How does a binder satisfy a surface that offers acids, bases and greasy side chains close together? Its charges need partners, its polar groups need compensation for the water they shed, and everything has to fit at once. That is the problem posed by our target, a putative nucleic acid binding protein from Rhodospirillales.

The target sequence: MRLVIDCNIFISAALTPAGTCRLALAEAVKNHEILLSEEILEEYREVANRKKFVAIRDRIHVLIEEVALRATFASAVSSGEIPGISDEDDAVYVIVAVNEGADAIVTGNTRHFTAPSYGSALVVSAREFLDMVGG

Our starting binder, a nanobody: QVQLVESGGGLVQSGDSLRLSCTASGRSVSTDFLGWYRQAPGKRRELVADILFDGSTYYADSVKGRFTISRDNTKDTVYLQMNSLKPEDTAVYYCNADDYRKGLEYWGKGTQVTVSS

Modelled complex:
């Protein structure tokens, strides 16, 4: 599958090494194409550097850089034509997903996104993603 | 206006339990990182516990096994169950909501917890 990954997946994966988000990230890296942009990568790094995460910061960055090394980088240039996006910070994920024809946006919290899909991309939880590919 | 209101603090004896709660108003916190911090007199504010929107938790070593953080997104509320309290847990406890997507943090005014020996 072609995937866009929300930054919260990395935080949860670092906090819970045997958790669903870590398993989803490992599956994505091994068997799928991860779509990324410079804007999304900047958000990953900014959130990883928050003071509250100092104890796990190195673990978060290891995961981010592993993904960045293997990802397909795309432009997040807005066409200005994706309806239903009300939050600019969520828009970068949706723009990349639509521009690149992603199959899914994998997020630790689907409530960040106002629609269940954008173009071909389904908005799915880490558990939903694992169920889709496991079955 | 976003507000965080803590409750449940008080004076207790060593070995007692307390439950703190913090309710947000003015916005939903269901996509936020939620946490509890504390500040003892003469010390820096320190993280006690975090809970992510997916239920993942992190605890400071000094409270691990004794404190439990939880959240109820339908009520925009975060809880801290504090068991086996010790005098060193004496502090003002602050609720934190981190809208990490926007780079904005919200803080409560704090609630005093005092543990006598």
């Amino acid at each position: 599958m072609r995937l866009v990954i929300d930054c919260n997946i990395f935080i949860s994966a670092a906090l819970t090494p045997a958790g669903t988000c870590r398993l989803a990230l490992a599956e994505a890296v091994k068997n799928h194409e991860i779509l990324l942009s410079e804007e999304i990568l900047e958000e990953y790094r900014e959130v990883a550097n928050r003071k509250k995460f100092v104890a796990i910061r190195d673990r978060i960055h290891v995961l981010i850089e592993e993904v960045a090394l293997r990802a397909t980088f795309a432009s997040a240039v807005s066409s200005g034509e994706i309806p239903g996006i009300s939050d600019e910070d969520d828009a970068v994920y949706v723009i990349v997903a639509v521009n690149e024809g992603a199959d899914a946006i994998v997020t630790g919290n689907t409530r960040h996104f106002t629609a269940p899909s954008y173009g071909s991309a389904l908005v799915v939880s880490a558990r939903e993603f694992l169920d889709m590919v496991g079955g | 206006q976003v507000q965080l209101v803590e409750s449940g603090g008080g004076l207790v004896q060593s070995g007692d339990s307390l439950r703190l709660s913090c309710t947000a108003s003015g916005r939903s916190v269901s996509t936020d990182f939620l946490g509890w911090y504390r500040q003892a007199p003469g010390k820096r504010r320190e993280l006690v516990a975090d809970i992510l929107f997916d239920g993942s938790t992190y605890y400071a070593d000094s409270v691990k096994g004794r404190f439990t953080i939880s959240r109820d997104n339908t009520k925009d509320t975060v809880y801290l169950q504090m068991n086996s309290l010790k005098p060193e847990d004496t502090a003002v406890y602050y609720c934190n909501a981190d809208d990490y997507r926007k780079g904005l943090e919200y803080w409560g005014k704090g609630t005093q917890v005092t543990v006598s020996s």

Every structure and binding verdict here is a computed prediction, untested by experiment. Numbering runs sequentially along each chain, rather than following an antibody scheme. Edits are always in the binder, and each mutant is compared with the template, the best design so far.

## Mutant 1: Y100G

We begin in CDR3, where Y100 rests against target C7, V47 and H112 and hydrogen-bonds to N8, H112 and, through its backbone, R50. In the presence of Y100G, predicted binding appears diminished. No reliable pose emerges, suggesting that this template depends on the ring to settle its loop.

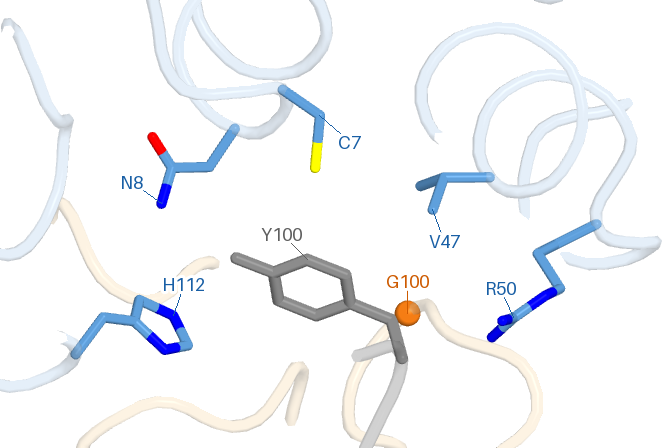
Y100G overlaid on the template's pose near target C7, N8, V47, R50 and H112, with the old side chain gray, the new orange and target residues blue. Each close-up shows one of several predicted models, with close polar atoms joined by dashes; the text follows the consensus of the predictions, so the two can differ.

## Mutant 2: Y100G/K102L

The same tyrosine goes, along with K102, which forms a salt bridge with target D87. I'd call Y100G/K102L a predicted loser for binding. The placement is again uncertain. Glycine alone already has that effect, so we learn little about leucine.

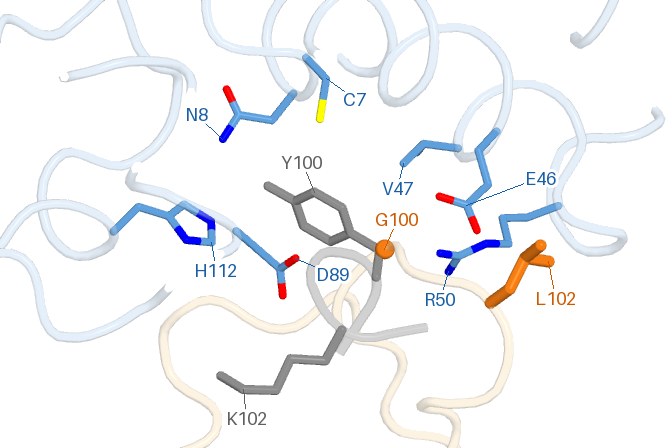
Y100G/K102L overlaid on the template's pose near target N8, E46, V47 and D89.

## Mutant 3: D54N/R101H

D54 in CDR2 hydrogen-bonds to target S12, while R101 in CDR3 forms salt bridges with target D6, E43 and D90. Once D54N/R101H is considered, binding is expected to decrease relative to the template. No dependable complex results. Histidine, shorter and mostly neutral, probably serves those acids poorly, though either edit could be responsible.

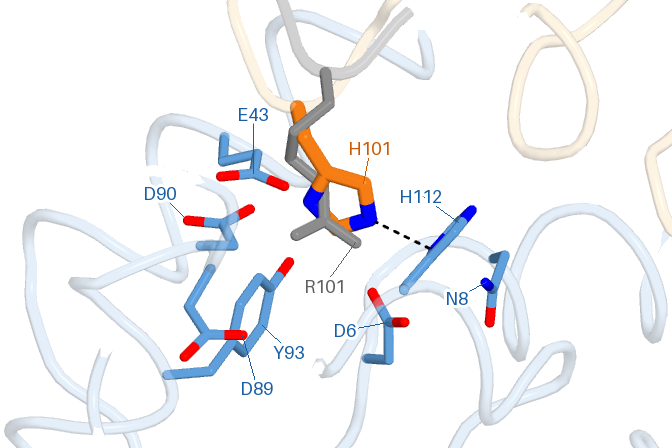
R101H near target D6, E43, D89 and D90.

## Mutant 4: Y58F/R101T

Y58 in CDR2 lies against target L15 and A55, and R101 faces the acids. With Y58F/R101T, modelled binding appears diminished, and the pose is unresolved. Phenylalanine keeps the ring, so I suspect threonine's lack of charge and reach, without being able to separate the edits.

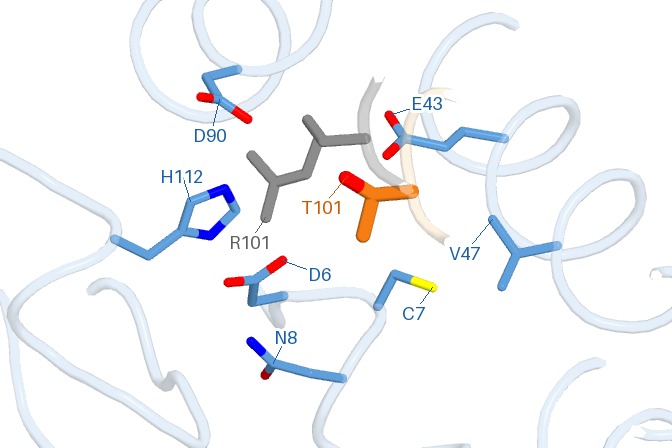
R101T near target D6, E43 and D90.

## Mutant 5: D54Y

Now we change only D54, the partner of target S12. I'd call D54Y a loser for predicted binding. It yields no trustworthy pose; perhaps a bulky ring fits badly where a small polar group made a hydrogen bond.

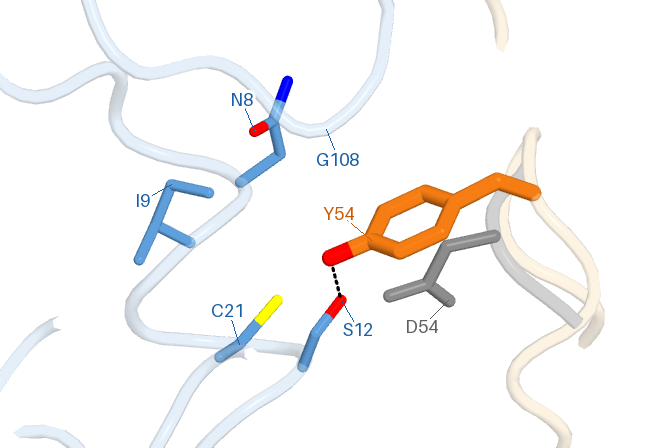
D54Y near target N8, I9, S12 and G108.

## Mutant 6: R101S

Here we isolate R101, which also leans on target D89 and H112. With R101S, binding is expected to fall below the template's. The binder finds no convincing placement. Losing arginine is thus enough by itself, probably because clustered carboxylates favor a long, positively charged partner.

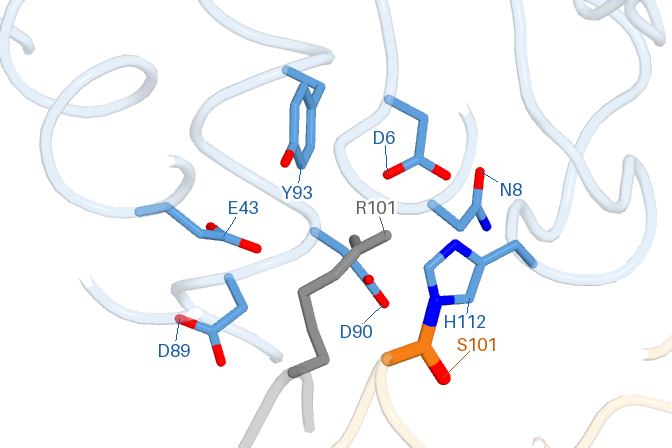
R101S near target D6, E43, D89, D90 and H112.

## Mutant 7: F53Q/Y100I

The binder's F53, in CDR2, contacts target N8, G108 and N109, while Y100 sits by target C7 and V47. In the presence of F53Q/Y100I, predicted binding appears essentially unaffected, so the template stays.

The pose shifts. Q53 retains contact with target N109, and I100 meets target V47 and F53 while keeping the backbone bond to R50. Binder D32 gains a hydrogen bond to target N109 as S30 loses its own. Gains and losses may simply balance.

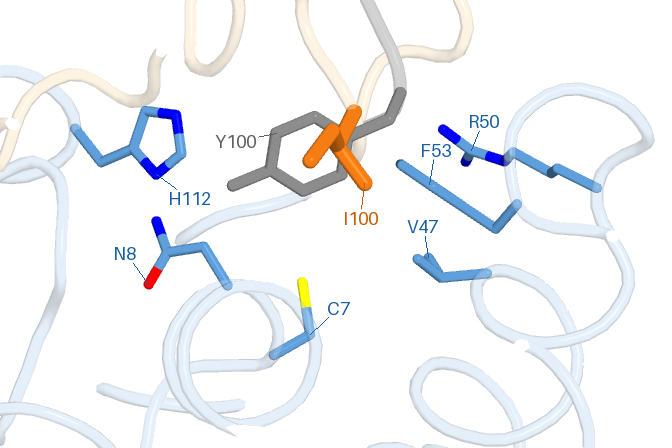
Y100I near target C7, N8, V47, R50 and F53.

## Mutant 8: F53Y/D99Y

We add a hydroxyl to the binder's F53, beside target N8, G108 and N109, and replace D99, a CDR3 residue without a steady partner. I'd call F53Y/D99Y a predicted winner, and it becomes the template.

Y53 lies against target N109 and R111, and binder D32 now hydrogen-bonds to target H112. Y99 has no steady contact either. Removing a negative charge near an acidic surface might help, but neither edit can take the credit alone.

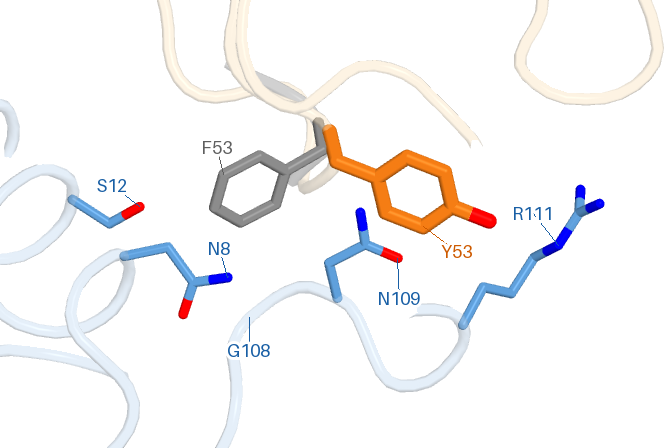
F53Y near target N8, G108, N109 and R111.

## Mutant 9: F33M

F33 in CDR1 nestles against target I11, K52 and F53. Once F33M is considered, binding is expected to drop sharply. No credible pose remains. In this template, flexible methionine apparently cannot reproduce the ring's support.

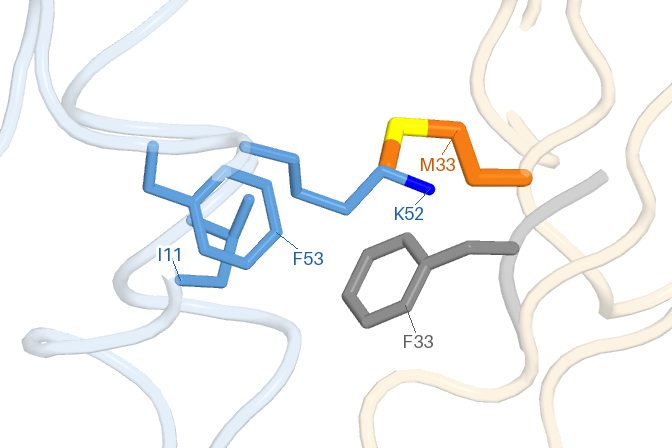
F33M near target I11, K52 and F53.

## Mutant 10: T31H

T31, also in CDR1, only grazes target N109. With T31H, predicted binding appears diminished. H31 contacts target N109 and R111 and makes a backbone hydrogen bond to N109. However, the pose shifts, parting binder D32 from target H112 and binder F33 from target K52. The local gain may cost more elsewhere.

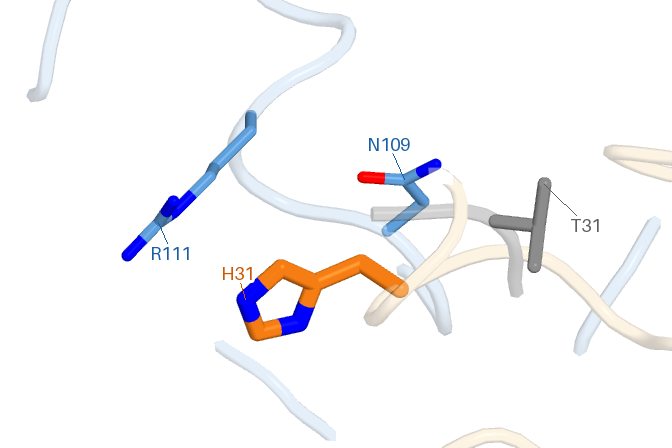
T31H near target N109 and R111, with the old binder overlaid on the new pose.

## Mutant 11: Y53E

Y53 rests on target N109 and R111. I'd call Y53E a loser for modelled binding. Glutamate keeps the N109 contact and forms a salt bridge with R111. That pairing may not repay the cost of dehydrating a charge and giving up the ring's broad surface.

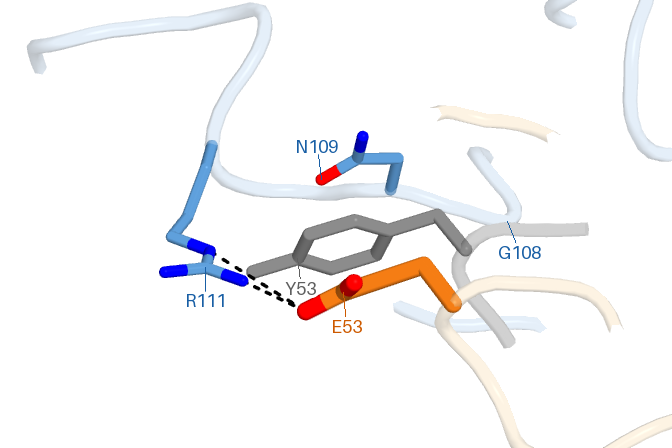
Y53E near target G108, N109 and R111.

## Mutant 12: S30W/R101Y

S30 in CDR1 hydrogen-bonds to target R111, and R101 still pairs with target D6, E43 and D90. For S30W/R101Y, binding is expected to decrease against the template. W30 leans on target R111 and Y101 on H112, but the arginine's salt bridges vanish. That seems the likeliest cost, despite a new bridge from binder R27 to target E88.

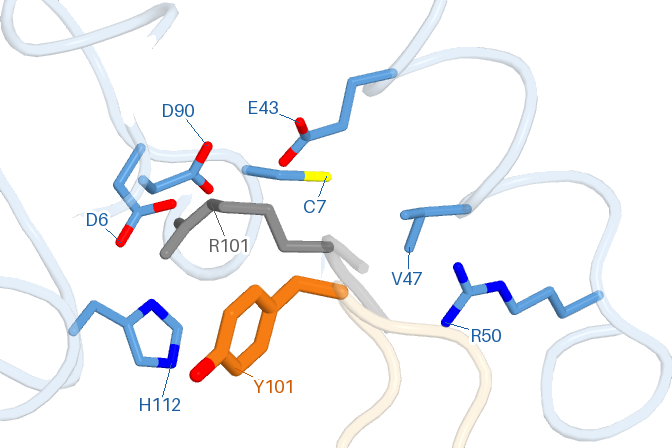
R101Y near target D6, E43, D90 and H112.

## Mutant 13: Y100G

In the current template, Y100 contacts target C7, N8, V47 and H112, with hydrogen bonds to D6, N8 and R50. In the presence of Y100G, predicted binding appears greatly enhanced, and we carry it forward.

Glycine merely brushes the target, but CDR1 gains contacts: R27 and S28 hydrogen-bond to target E88, and V29 meets target H112. Why does this edit reverse its earlier result? The only difference is F53Y/D99Y. Perhaps, in that setting, removing bulk lets the loops settle better.

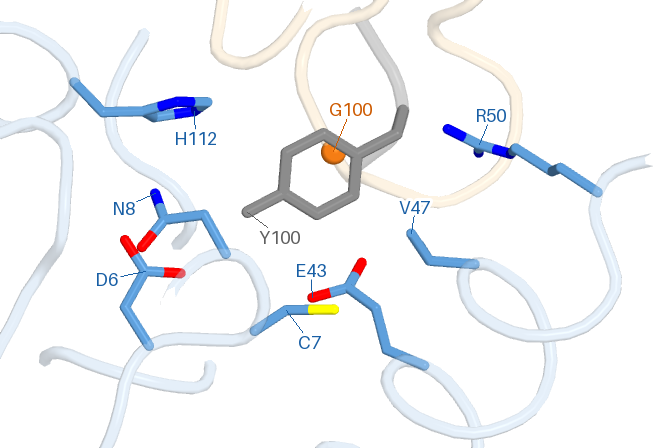
Y100G near target C7, N8, E43, V47 and R50.

## Mutant 14: V29I/Y99N

V29 and Y99 both now touch target H112, and Y99 adds a backbone hydrogen bond to it. I'd call V29I/Y99N a heavy loser for predicted binding. The pose becomes unreliable. A larger aliphatic group, a lost ring or both may upset the fit around that histidine.

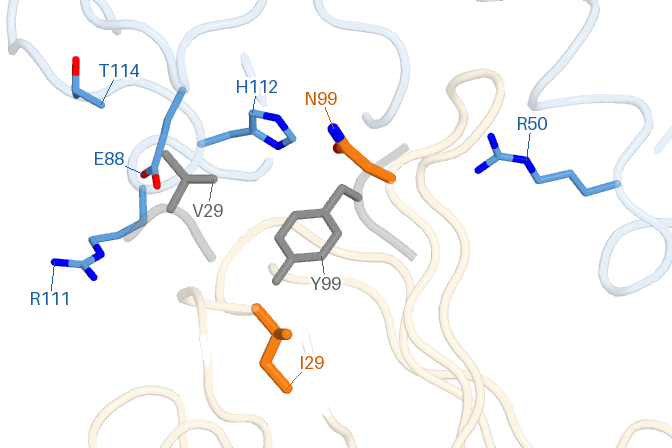
V29I/Y99N overlaid on the template's pose near target E88, R111 and H112.

## Mutant 15: Y53L/R101I

Y53 lies along target N109 and R111, while R101 pairs with target D6 and D90. Once Y53L/R101I is considered, binding is expected to fall steeply. No clear placement survives. Isoleucine offers the acids no compensation, consistent with the other arginine replacements, though leucine may contribute.

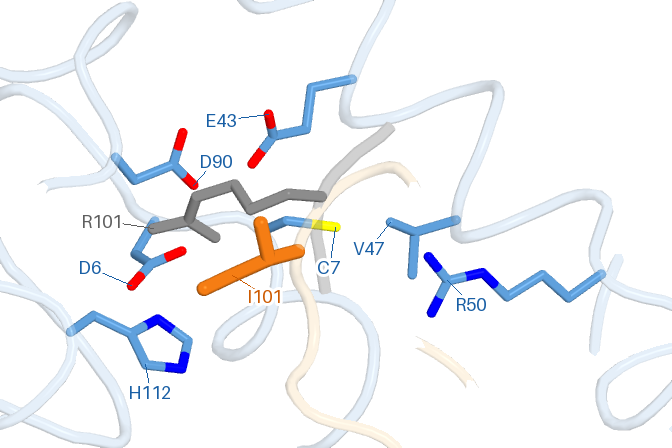
R101I near target D6, E43 and D90.

## Mutant 16: S56Q/D98K

S56 in CDR2 skims target S12, L15 and T16, and D98 in CDR3 forms salt bridges with target R50 and K52. With S56Q/D98K, modelled binding appears greatly diminished, and the docking is uncertain. Lysine facing positive charges suggests repulsion, although its effect isn't isolated.

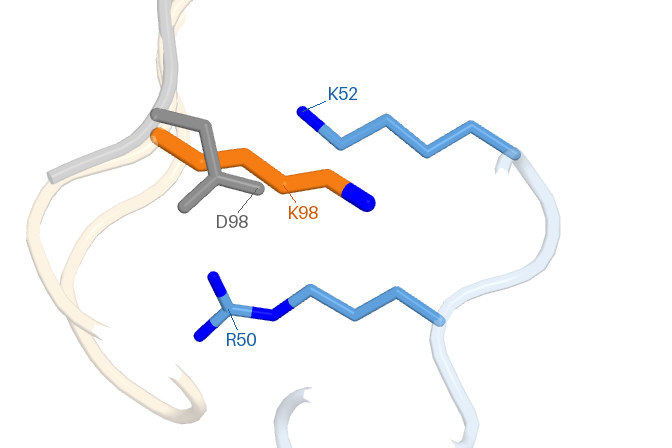
D98K overlaid on the template's pose near target R50 and K52.

## Mutant 17: D32F/F33M

In CDR1, D32 hydrogen-bonds to target N8, N109 and H112 but sits near the like-charged D6. F33 contacts target N8, I11, K52 and F53. I'd call D32F/F33M a predicted winner, and it is our new template.

The pose shifts. F32 has no steady partner, and M33 touches target I11 and F53. Binder R27 pairs with target D87, and T31 engages target R111 and H112. Relief of charge repulsion is plausible, especially as F33M alone fared badly, but that was on another template, and D32F is never tested alone.

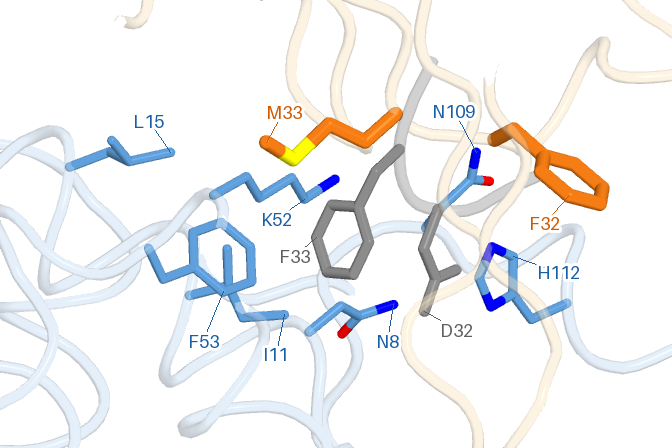
D32F/F33M near target N8, I11, F53, N109 and H112.

## Mutant 18: Y53F/G100Y

Y53 now contacts target N8, I11, G108 and H112, with a backbone hydrogen bond to N109, while G100 hardly reaches target C7 and V47. With Y53F/G100Y, binding is expected to decrease sharply.

The restored Y100 fits against target C7, N8, I11, V47 and F53, and binder F53 stays by target N8 and G108. Yet the pose shifts, undoing the new R27 and T31 contacts. Filling this space may displace CDR1, though the lost hydroxyl could also matter.

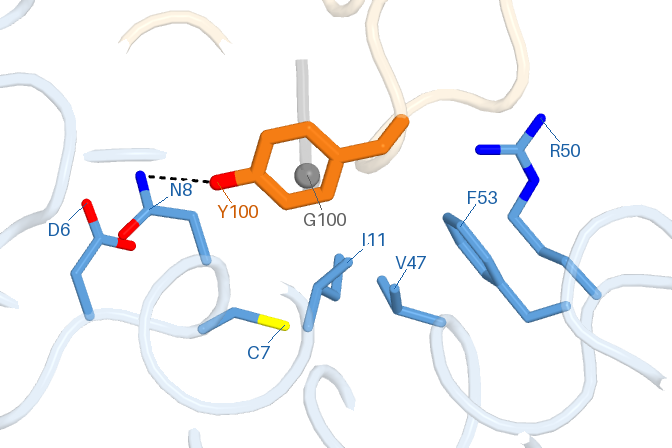
G100Y near target C7, N8, I11, V47 and F53.

## What the predictions favor

The best design is mutant 17, carrying D32F/F33M/F53Y/D99Y/Y100G. Its interface is confidently modelled, and its predicted binding is far better than the start's.

Its sequence: QVQLVESGGGLVQSGDSLRLSCTASGRSVSTFMLGWYRQAPGKRRELVADILYDGSTYYADSVKGRFTISRDNTKDTVYLQMNSLKPEDTAVYYCNADYGRKGLEYWGKGTQVTVSS

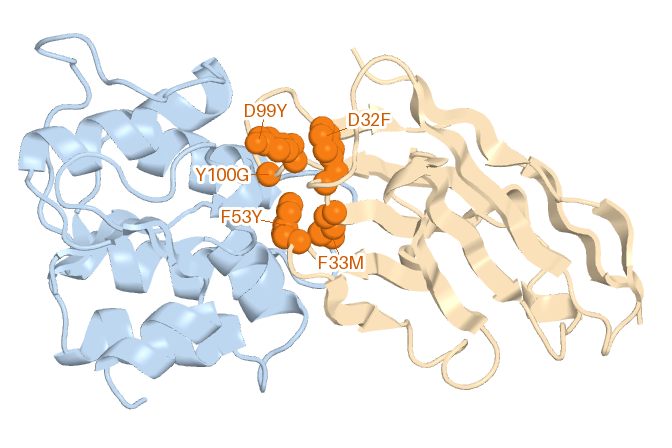
The whole final complex, target pale blue and binder pale orange, with side chains that differ from the start as orange spheres.

So what does this target want? The predictions favor matched charges: arginine at binder position 101 for target D6, E43 and D90, and acids at 98 and 105 for target R50 and K52. Binder R27 and K102 add pairings with target D87 and E42.

They also favor hydrophobic side chains at binder positions 33, 52 and 58, covering target I11, F53 and L15. Tyrosine suits 53, by target N8 and N109, and 99, by target D90 and H112. With those tyrosines present, glycine is preferred at 100, while methionine at 33 is supported only alongside F32.

The computed results argue against replacing R101 or putting tyrosine at 54 and, less directly, against an acid near target D6 or a base facing R50 and K52. Above all, avoid judging an edit by its own contacts, because its value here depends on how the surrounding loops sit.